Student: The target is a Chromatiaceae ferredoxin subunit of nitrite reductase and ring-hydroxylating dioxygenase: MEFHTVAHEGDIPPGTMKGVTIGRKQILVTNIDGDYFAIGNICTHFGGELDKGTLDGKVVTCRRHQAQFDVTTGECLARPAKKDEPAFEVKVEDGDILVGL

The starting antibody Fv is: VH: QVQLVQSGAEVKKPGASVKVSCRASGYDFTSSEFSWVRQAPGQGLEWMGWILPRSGVTDYSQKLQGRVTMTTDTSTNTVYMELRTLQSDDTAVYYCARENYATPGQPPRRNEMVWGQGTTVTVSS VL: DVVMTQSPLSLPVTLGQPASISCRSSQSLIAANRITFLNWFQQGPGQSPRRLIYKVSNRDSGVPDRFSGSGSGTDFTLKISRVEAEDVGVYYCMQSGRRPPTFGGGTKVEIK

Structure prediction before any mutation:
């Protein structure tokens, strides 16, 4: 697993999110009350970039199909028929936000 | 200064429904998460579900799926929990609880949880 | 579902003495970002629950510093450094990192 810098702490204020690309993977980074989380950015319901949707508390809603995911775990909230997003390690070092792949 | 005030006690017969209200004051209602937790007499706490008032998103315990509905009224800062097809083992004290999330462009709030006073629901024939 | 097992079920304590409550989860609570959503609640007689601890070791607003939480993975502990009369009641651990959130069975603390 390698860690990649995706942003500085000030780039993603609390209650906001940012889509980033690391190689071929699109990652959604969220800041929930000062804690950073990283999940897949491509809605598993076939399309839609989650960073273009809405974030309400810990729940992101896909703009296209209104699929809903808990950003802290990647779990799909519309069970049982829907697939979860992958969750990734995230840490802060020297003011930088890093995501592990 | 933050309060959650719940509706009064209810006595119901099996098969009926109950709708408990939880009125919030003092916080931005739409940046909140409200949870419902019940406690049968002499028993522990059981999570029932939560609702996000801004989006209306809910998540319910699998045990109660199909019988529970949580809704909000943002004009009165009130959350509702309706439990249908009541049975005797639904007799419990029902609590609402609130947590807030940070809102972009507003000062961070302290992480704290506030509970309502509880609503006793008794189901008996 | 994650099963939370508390011990002891009943804990008679002497005023001014320490108390310790254990909570064990059926699976690890470490999330991908290494945050653990393990909470502790206290419910005094006839009262609503209140949260004491969130994220293993952080005290909620207004909670006295005699309460502390620790642990990782599957094993967690709530400690009261010096029990006071108002500390009586039932204590619950609760995880909220895995769906659904689940509570422990409770530990009744009473003055002997």
């Amino acid at each position: 697993m390698e860690f990649h810098t995706v942003a500085h702490e000030g780039d993603i204020p609390p209650g906001t999110m940012k889509g980033v690309t690391i190689g071929r993977k699109q990652i959604l980074v969220t800041n929930i009350d000062g804690d950073y989380f990283a999940i897949g950015n491509i809605c598993t319901h076939f399309g839609g970039e989650l960073d273009k949707g809405t974030l309400d508390g810990k729940v992101v809603t896909c703009r296209r199909h209104q699929a809903q995911f808990d950003v802290t775990t990647g779990e799909c909230l519309a069970r049982p028929a829907k697939k979860d997003e992958p969750a990734f390690e995230v840490k802060v070092e020297d003011g930088d936000i890093l995501v592990g792949l | 200064q933050v309060q959650l005030v719940q509706s009064g006690a209810e006595v119901k017969k099996p098969g009926a429904s109950v709708k408990v209200s939880c009125r919030a004051s003092g916080y931005d209602f739409t940046s909140s998460e409200f949870s419902w937790v019940r406690q049968a007499p002499g028993q522990g706490l059981e999570w029932m579900g939560w609702i996000l008032p801004r989006s209306g998103v809910t998540d319910y315990s699998q045990k109660l799926q199909g019988r529970v509905t949580m809704t909000t009224d943002t004009s009165t800062n009130t959350v509702y929990m309706e439990l249908r097809t009541l049975q005797s083992d639904d007799t419990a004290v029902y609590y609402c609880a609130r947590e807030n999330y940070a809102t972009p462009g507003q000062p961070p709030r302290r992480n704290e949880m506030v509970w309502g006073q509880g609503t006793t629901v008794t189901v008996s024939s | 579902d994650v099963v939370m097992t508390q011990s002891p079920l009943s804990l008679p304590v002497t005023l001014g003495q320490p108390a310790s409550i254990s909570c064990r989860s059926s699976q690890s609570l470490i999330a991908a970002n290494r945050i653990t959503f393990l909470n502790w609640f206290q419910q005094g007689p006839g009262q609503s629950p209140r949260r004491l601890i969130y994220k293993v070791s952080n005290r909620d607003s207004g909670v006295p510093d005699r309460f502390s939480g620790s642990g990782s993975g599957t094993d967690f502990t709530l400690k009261i450094s010096r029990v006071e009369a108002e500390d009586v009641g039932v204590y619950y651990c609760m995880q909220s990192g895995r769906r659904p959130p689940t509570f422990g069975g409770g530990t009744k603390v009473e003055i002997k």

Where do they meet?

Tutor: Every structure and binding outcome here is computed, not measured. Numbering runs sequentially along each chain. Heavy CDR-H2 sits on target D56 and V59, while CDR-H3 reaches from target P14 past D33 to K58. Light CDR-L1 covers target D35 to F37, A87 and E89, and CDR-L3 meets target E75 to L77.

Student: Heavy Y101 rests on target I32, G57 and K58, and heavy A102 touches target P14 and D33. What does Y101F+A102T do?

Tutor: Predicted affinity is about unchanged, so the start remains the baseline. F101 keeps only target G57, while T102 adds a hydrogen bond to target D33. The loss and gain may cancel.

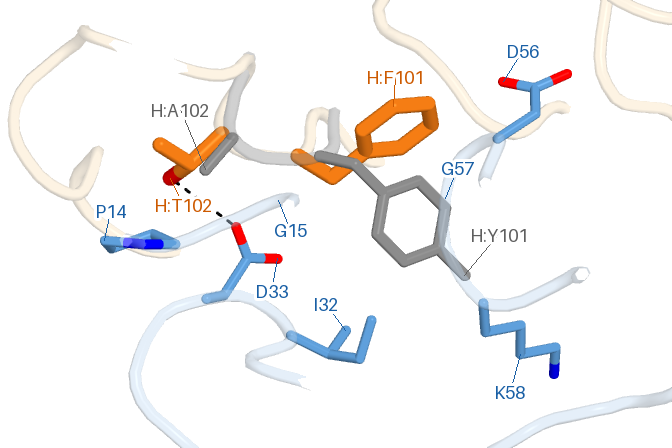
Heavy Y101F+A102T near target P14, D33 and G57, with old side chains gray, new ones orange and target residues blue. Here and below, any dashes link polar atoms that lie close in one sampled model; the text counts only contacts that most of the models share.

Student: Heavy L52 lies against target D56 and V59, and heavy R54 forms a salt bridge with that aspartate. What about L52E+R54H?

Tutor: It comes out far behind in the prediction, with no reliable placement on the target. Removing a positive charge and adding a negative one beside target D56 is plausibly unfavorable.

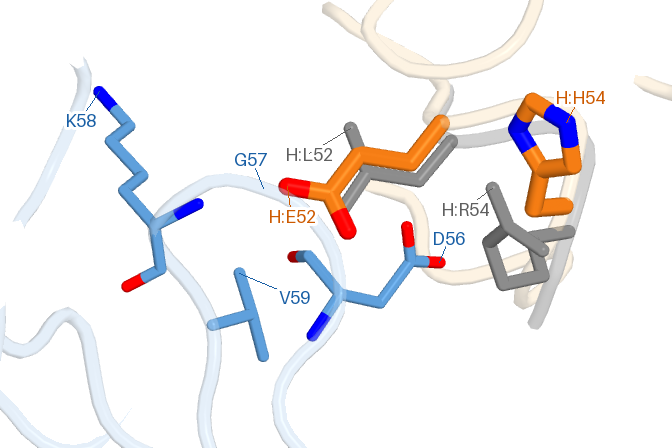
Heavy L52E+R54H, overlaid on the baseline pose, near target D56 and V59.

Student: And heavy R54K+Y101S, changing the salt-bridging arginine and the tyrosine on target I32, G57 and K58?

Tutor: That is expected to reduce affinity sharply. K54 touches target D56 without a salt bridge, S101 only grazes target D33, and heavy A102 loses its hydrogen bond. Positive charge alone may not replace arginine's reach, though losing the ring could matter as much.

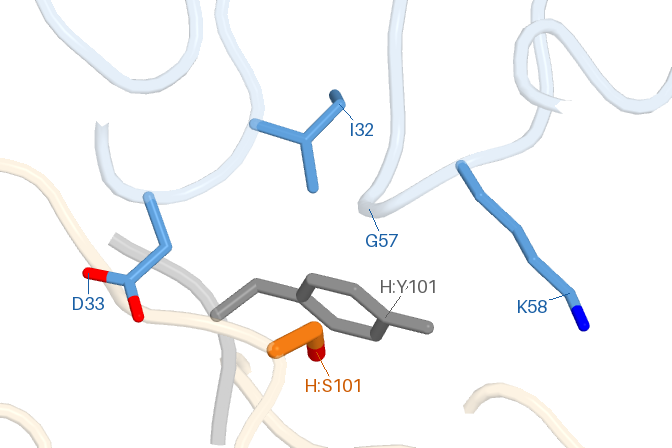
Heavy Y101S near target I32, D33, G57 and K58.

Student: Heavy N100 only brushes target D33, and heavy R109 has no lasting contact. How does N100Y+R109P fare?

Tutor: It falls far behind in the prediction, and its pose is uncertain. The contacts don't explain this; proline may distort CDR-H3.

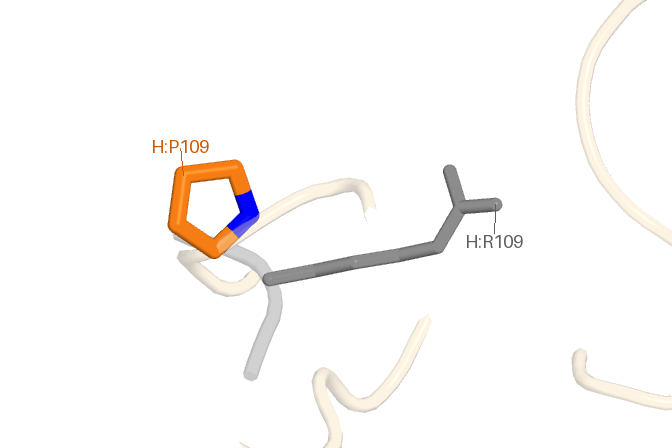
Heavy R109P, with no target residue close enough to draw.

Student: Heavy S55 hydrogen-bonds to target D56. Light N33 bonds to the backbone of target Y36 and touches target F37. What about heavy S55E + light N33F?

Tutor: A large drop in affinity is predicted, with no dependable pose. Glutamate would probably repel the aspartate, and phenylalanine's side chain cannot supply asparagine's hydrogen bond.

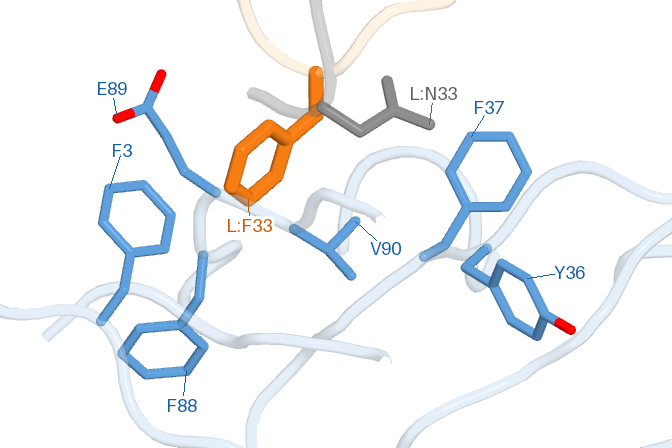
Light N33F, overlaid on the baseline pose, near target Y36 and F37.

Student: Next is heavy L52M + light R99G. The leucine covers target D56 and V59; the arginine lies along target E75 and L77 and bonds to the C76 backbone.

Tutor: This design comes out far behind, and the prediction cannot place it confidently. Glycine removes a whole contacting side chain, a likely cost, but methionine may also fit poorly.

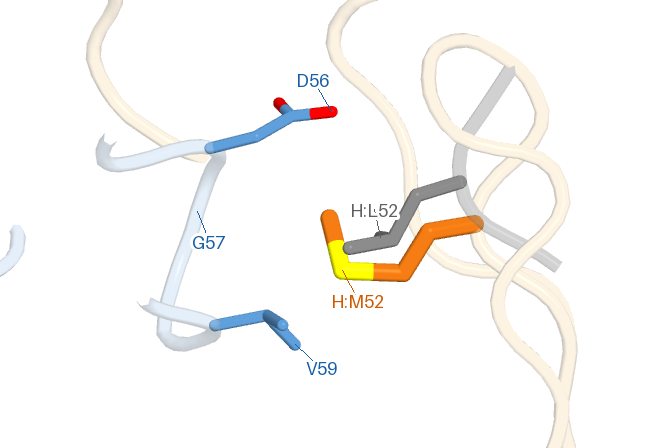
Heavy L52M near target D56, G57 and V59.

Student: Heavy V57 sits on target V59 and Q68, and light N33 holds the target Y36 backbone. What follows from heavy V57D + light N33V?

Tutor: Expected affinity falls steeply, and no trustworthy pose emerges. Placing charge against a hydrophobic patch and removing a hydrogen bond could both hurt.

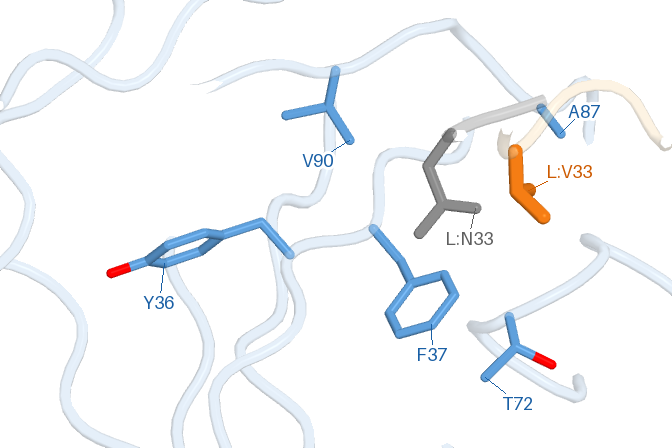
Light N33V, overlaid on the baseline pose, near target Y36 and F37.

Student: Heavy P104 rests on target G15 and T16, and light A32 on target A87. How about heavy P104R + light A32P?

Tutor: It is expected to enhance affinity and becomes the baseline. R104 only skims the target, and P32 meets target E89. Heavy G105 gains a backbone hydrogen bond with target P14, and heavy Y101 leaves target I32 and bonds to target D56. A resettled CDR-H3 may be responsible, but neither mutation is isolated.

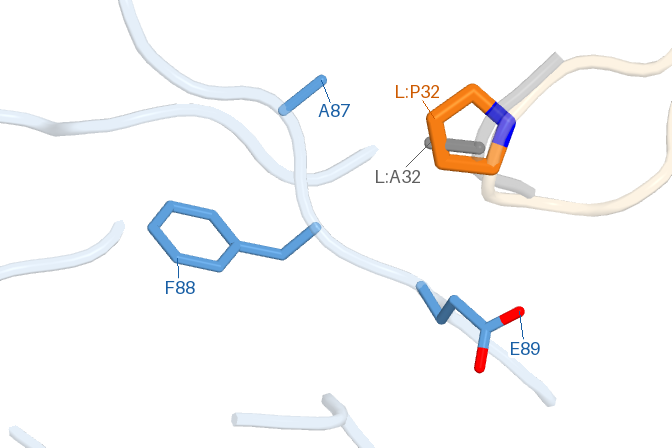
Light A32P near target A87, F88 and E89.

Student: Heavy R54 still pairs with target D56, while heavy D59 grazes target L77. What does R54N+D59E give?

Tutor: The prediction puts it far behind. N54 touches target D56 without the salt bridge, and E59 adds little. Light R99 gains salt bridges to target D70 and E75, which apparently cannot compensate.

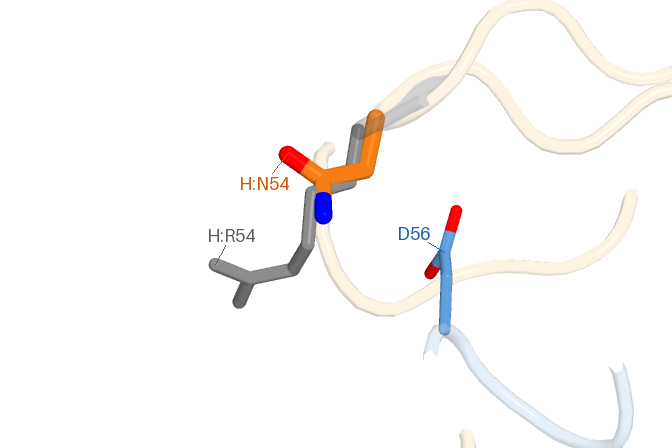
Heavy R54N beside target D56.

Student: Now heavy N100H + light P32Y. The asparagine brushes target D33, and the proline touches target E89.

Tutor: This design comes out ahead in the prediction and is the new baseline. H100 remains marginal, but Y32 spreads over target A87, F88 and E89 and forms a backbone hydrogen bond with target V90. That broader contact is the likelier explanation, though the mutations arrive together.

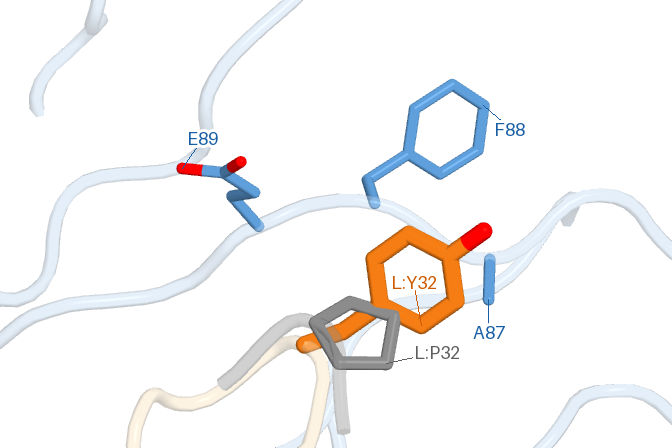
Light P32Y near target A87, F88 and E89.

Student: What about heavy R54Q+R104F, replacing the partner of target D56 and the arginine skimming target P14 to T16?

Tutor: It is expected to reduce affinity greatly, and the pose becomes unreliable. Neutral glutamine cannot form the salt bridge, which fits the other replacements at heavy 54. The phenylalanine's share is unknown.

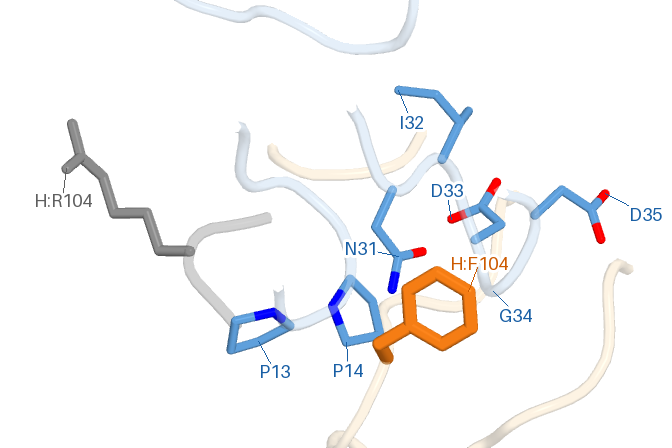
Heavy R104F, overlaid on the baseline pose, near target P14, I32 and D33.

Student: Light N33 contacts target Y36 and F37, and light R99 lies on target E75 and L77. How does N33M+R99H do?

Tutor: It lands far behind in the prediction. M33 makes no lasting contact, and H99 keeps only target E75. The bonds from light Y32 to target V90 and heavy Y101 to target D56 also vanish, suggesting a wider loosening.

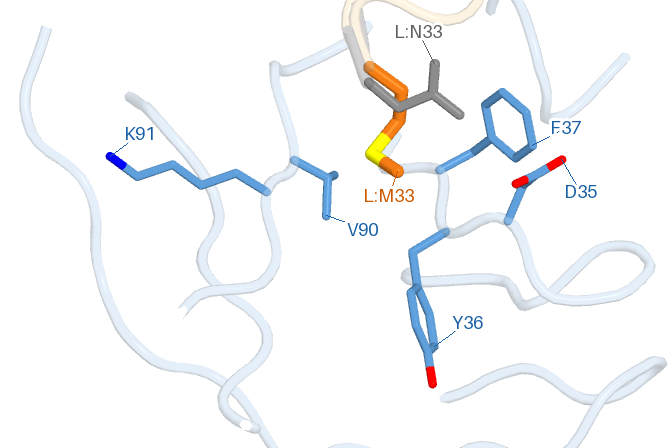
Light N33M near target D35, Y36 and F37.

Student: And heavy V57I + light I35V? The valine touches target V59 and Q68, the isoleucine target D35.

Tutor: Predicted affinity stays about level, and the baseline stands. Both keep their partners, although heavy W50 and A102 lose some packing. These positions seem to tolerate similar branched side chains.

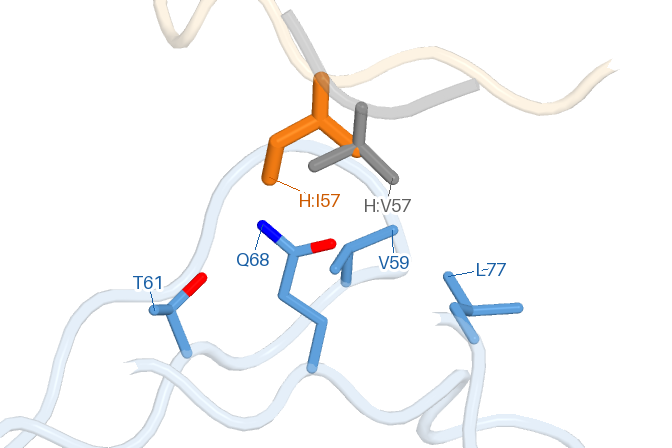
Heavy V57I near target V59, Q68 and L77.

Student: Heavy R104 skims target P14 to T16, while light Y32 covers target A87 to E89 and bonds to V90. What about heavy R104P + light Y32P?

Tutor: Modelled affinity drops sharply. P104 rests on target G15 and T16, and P32 keeps the packing but loses the bond to target V90, as proline has no backbone NH. Heavy Y101 also releases target D56. Those lost bonds may account for it.

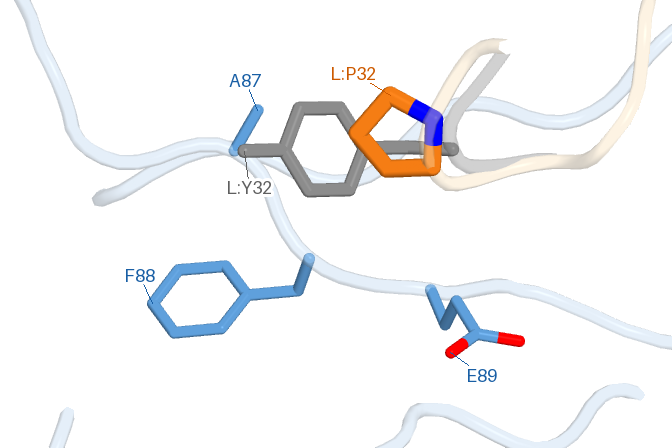
Light Y32P near target A87, F88 and E89.

Student: Consider heavy S55H+Q106W + light R34M+G97L. S55 bonds to target D56 and R34 pairs with target E89; Q106 and G97 graze target P14 and T73, respectively.

Tutor: The design comes out far behind in the prediction. H55 keeps a hydrogen bond to target D56 but loses the backbone one, and M34 loses the salt bridge. W106 stays marginal, while L97 settles on target T73. Added bulk seems a poor substitute for polar contacts.

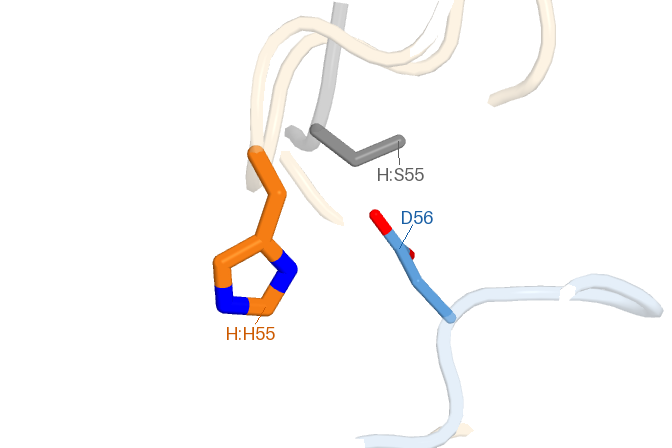
Heavy S55H beside target D56.

Student: Heavy A102 touches target P14 and D33, and light Y32 covers target A87 to E89. What does heavy A102V + light Y32F change?

Tutor: Little, in predicted affinity, so the baseline stays. V102 loses packing on target D33 but retains its backbone bond there. F32 keeps tyrosine's contacts, suggesting the hydroxyl is dispensable.

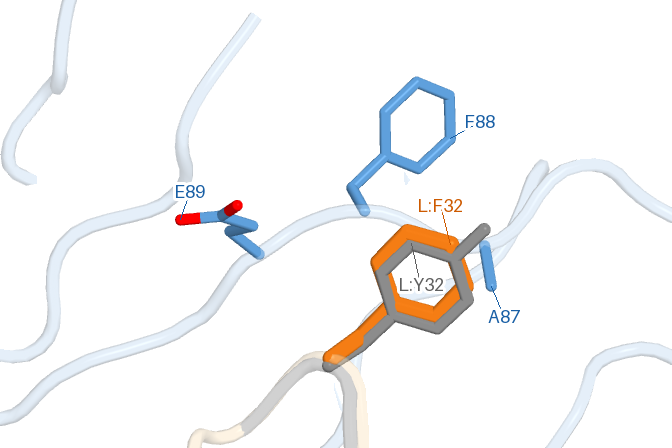
Light Y32F near target A87, F88 and E89.

Student: What about heavy R104W+G105L + light R34K+R99I? The heavy pair sits by target P14, where G105 makes a backbone bond. Light R34 pairs with target E89, and light R99 lies on target E75 and L77.

Tutor: It is expected to reduce affinity severely, with no convincing pose. Bulk may crowd the target P14 loop, but two light arginines also go, so the cause is unresolved.

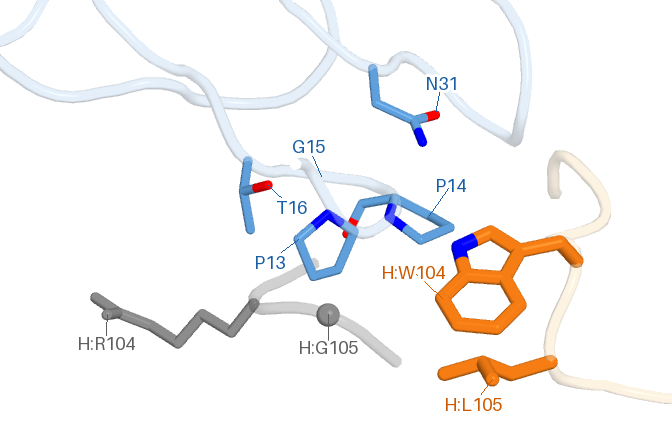
Heavy R104W+G105L, overlaid on the baseline pose, near target P14, G15 and T16.

Student: And heavy V57I+E99R+R104P + light Y32P? V57 touches target V59 and Q68, E99 has no steady partner, R104 skims target P14 to T16, and Y32 spans target A87 to V90.

Tutor: It comes out ahead in the prediction and becomes the baseline. Heavy R99 forms a salt bridge with target D33, and I57 keeps valine's contacts. P104 rests on target G15 and T16, and P32 on target A87 and F88. The two prolines alone fared badly, so heavy V57I+E99R makes the difference. Since V57I was in a design that changed little, the charge reversal is the likelier cause.

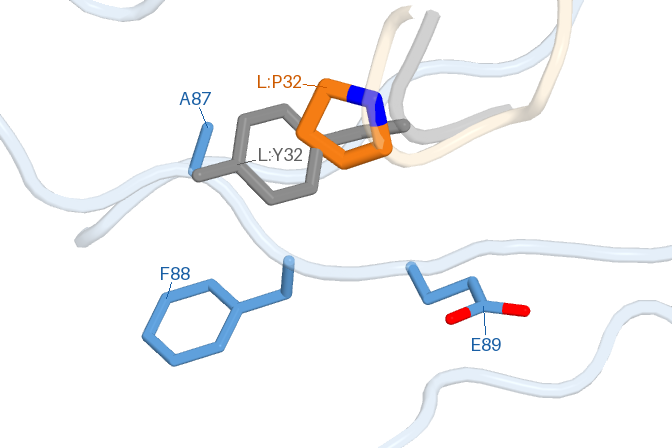
Light Y32P near target A87, F88 and E89.

Student: Which design is best overall?

Tutor: That one, which is predicted to be far ahead of the start and has a confidently modelled interface. It carries heavy V57I+E99R+N100H + light A32P: VH: QVQLVQSGAEVKKPGASVKVSCRASGYDFTSSEFSWVRQAPGQGLEWMGWILPRSGITDYSQKLQGRVTMTTDTSTNTVYMELRTLQSDDTAVYYCARRHYATPGQPPRRNEMVWGQGTTVTVSS VL: DVVMTQSPLSLPVTLGQPASISCRSSQSLIAPNRITFLNWFQQGPGQSPRRLIYKVSNRDSGVPDRFSGSGSGTDFTLKISRVEAEDVGVYYCMQSGRRPPTFGGGTKVEIK

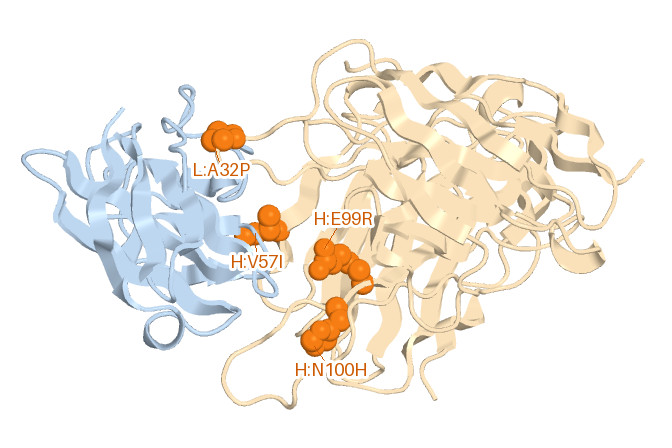
The final complex, with the target pale blue, the binder pale orange and side chains that differ from the start as orange spheres.

Student: What does this target want from a binder?

Tutor: The predictions favor positive partners for its acidic residues: heavy R54 for target D56, heavy R99 for D33, light R34 for E89 and light K55 for D35, the last never varied. Light R99 lies along target E75 and L77. They also favor small hydrogen-bonding side chains, with heavy S55 at target D56 and light N33 at the target Y36 backbone.

Hydrophobic heavy W50, L52 and valine or isoleucine at heavy 57 cover target V59, and an aromatic ring suits heavy 101. Heavy 102 accepts alanine, threonine or valine, probably because its hydrogen bond uses the backbone. Light 32 takes an aromatic ring or proline, depending on the other mutations.

The predictions disfavor acidic side chains near target D56 and V59, bulky aromatics at heavy 104, and replacing heavy R54 or light N33, R34 or R99, even with lysine for arginine. Because mutations always came in groups, each of these preferences is an inference.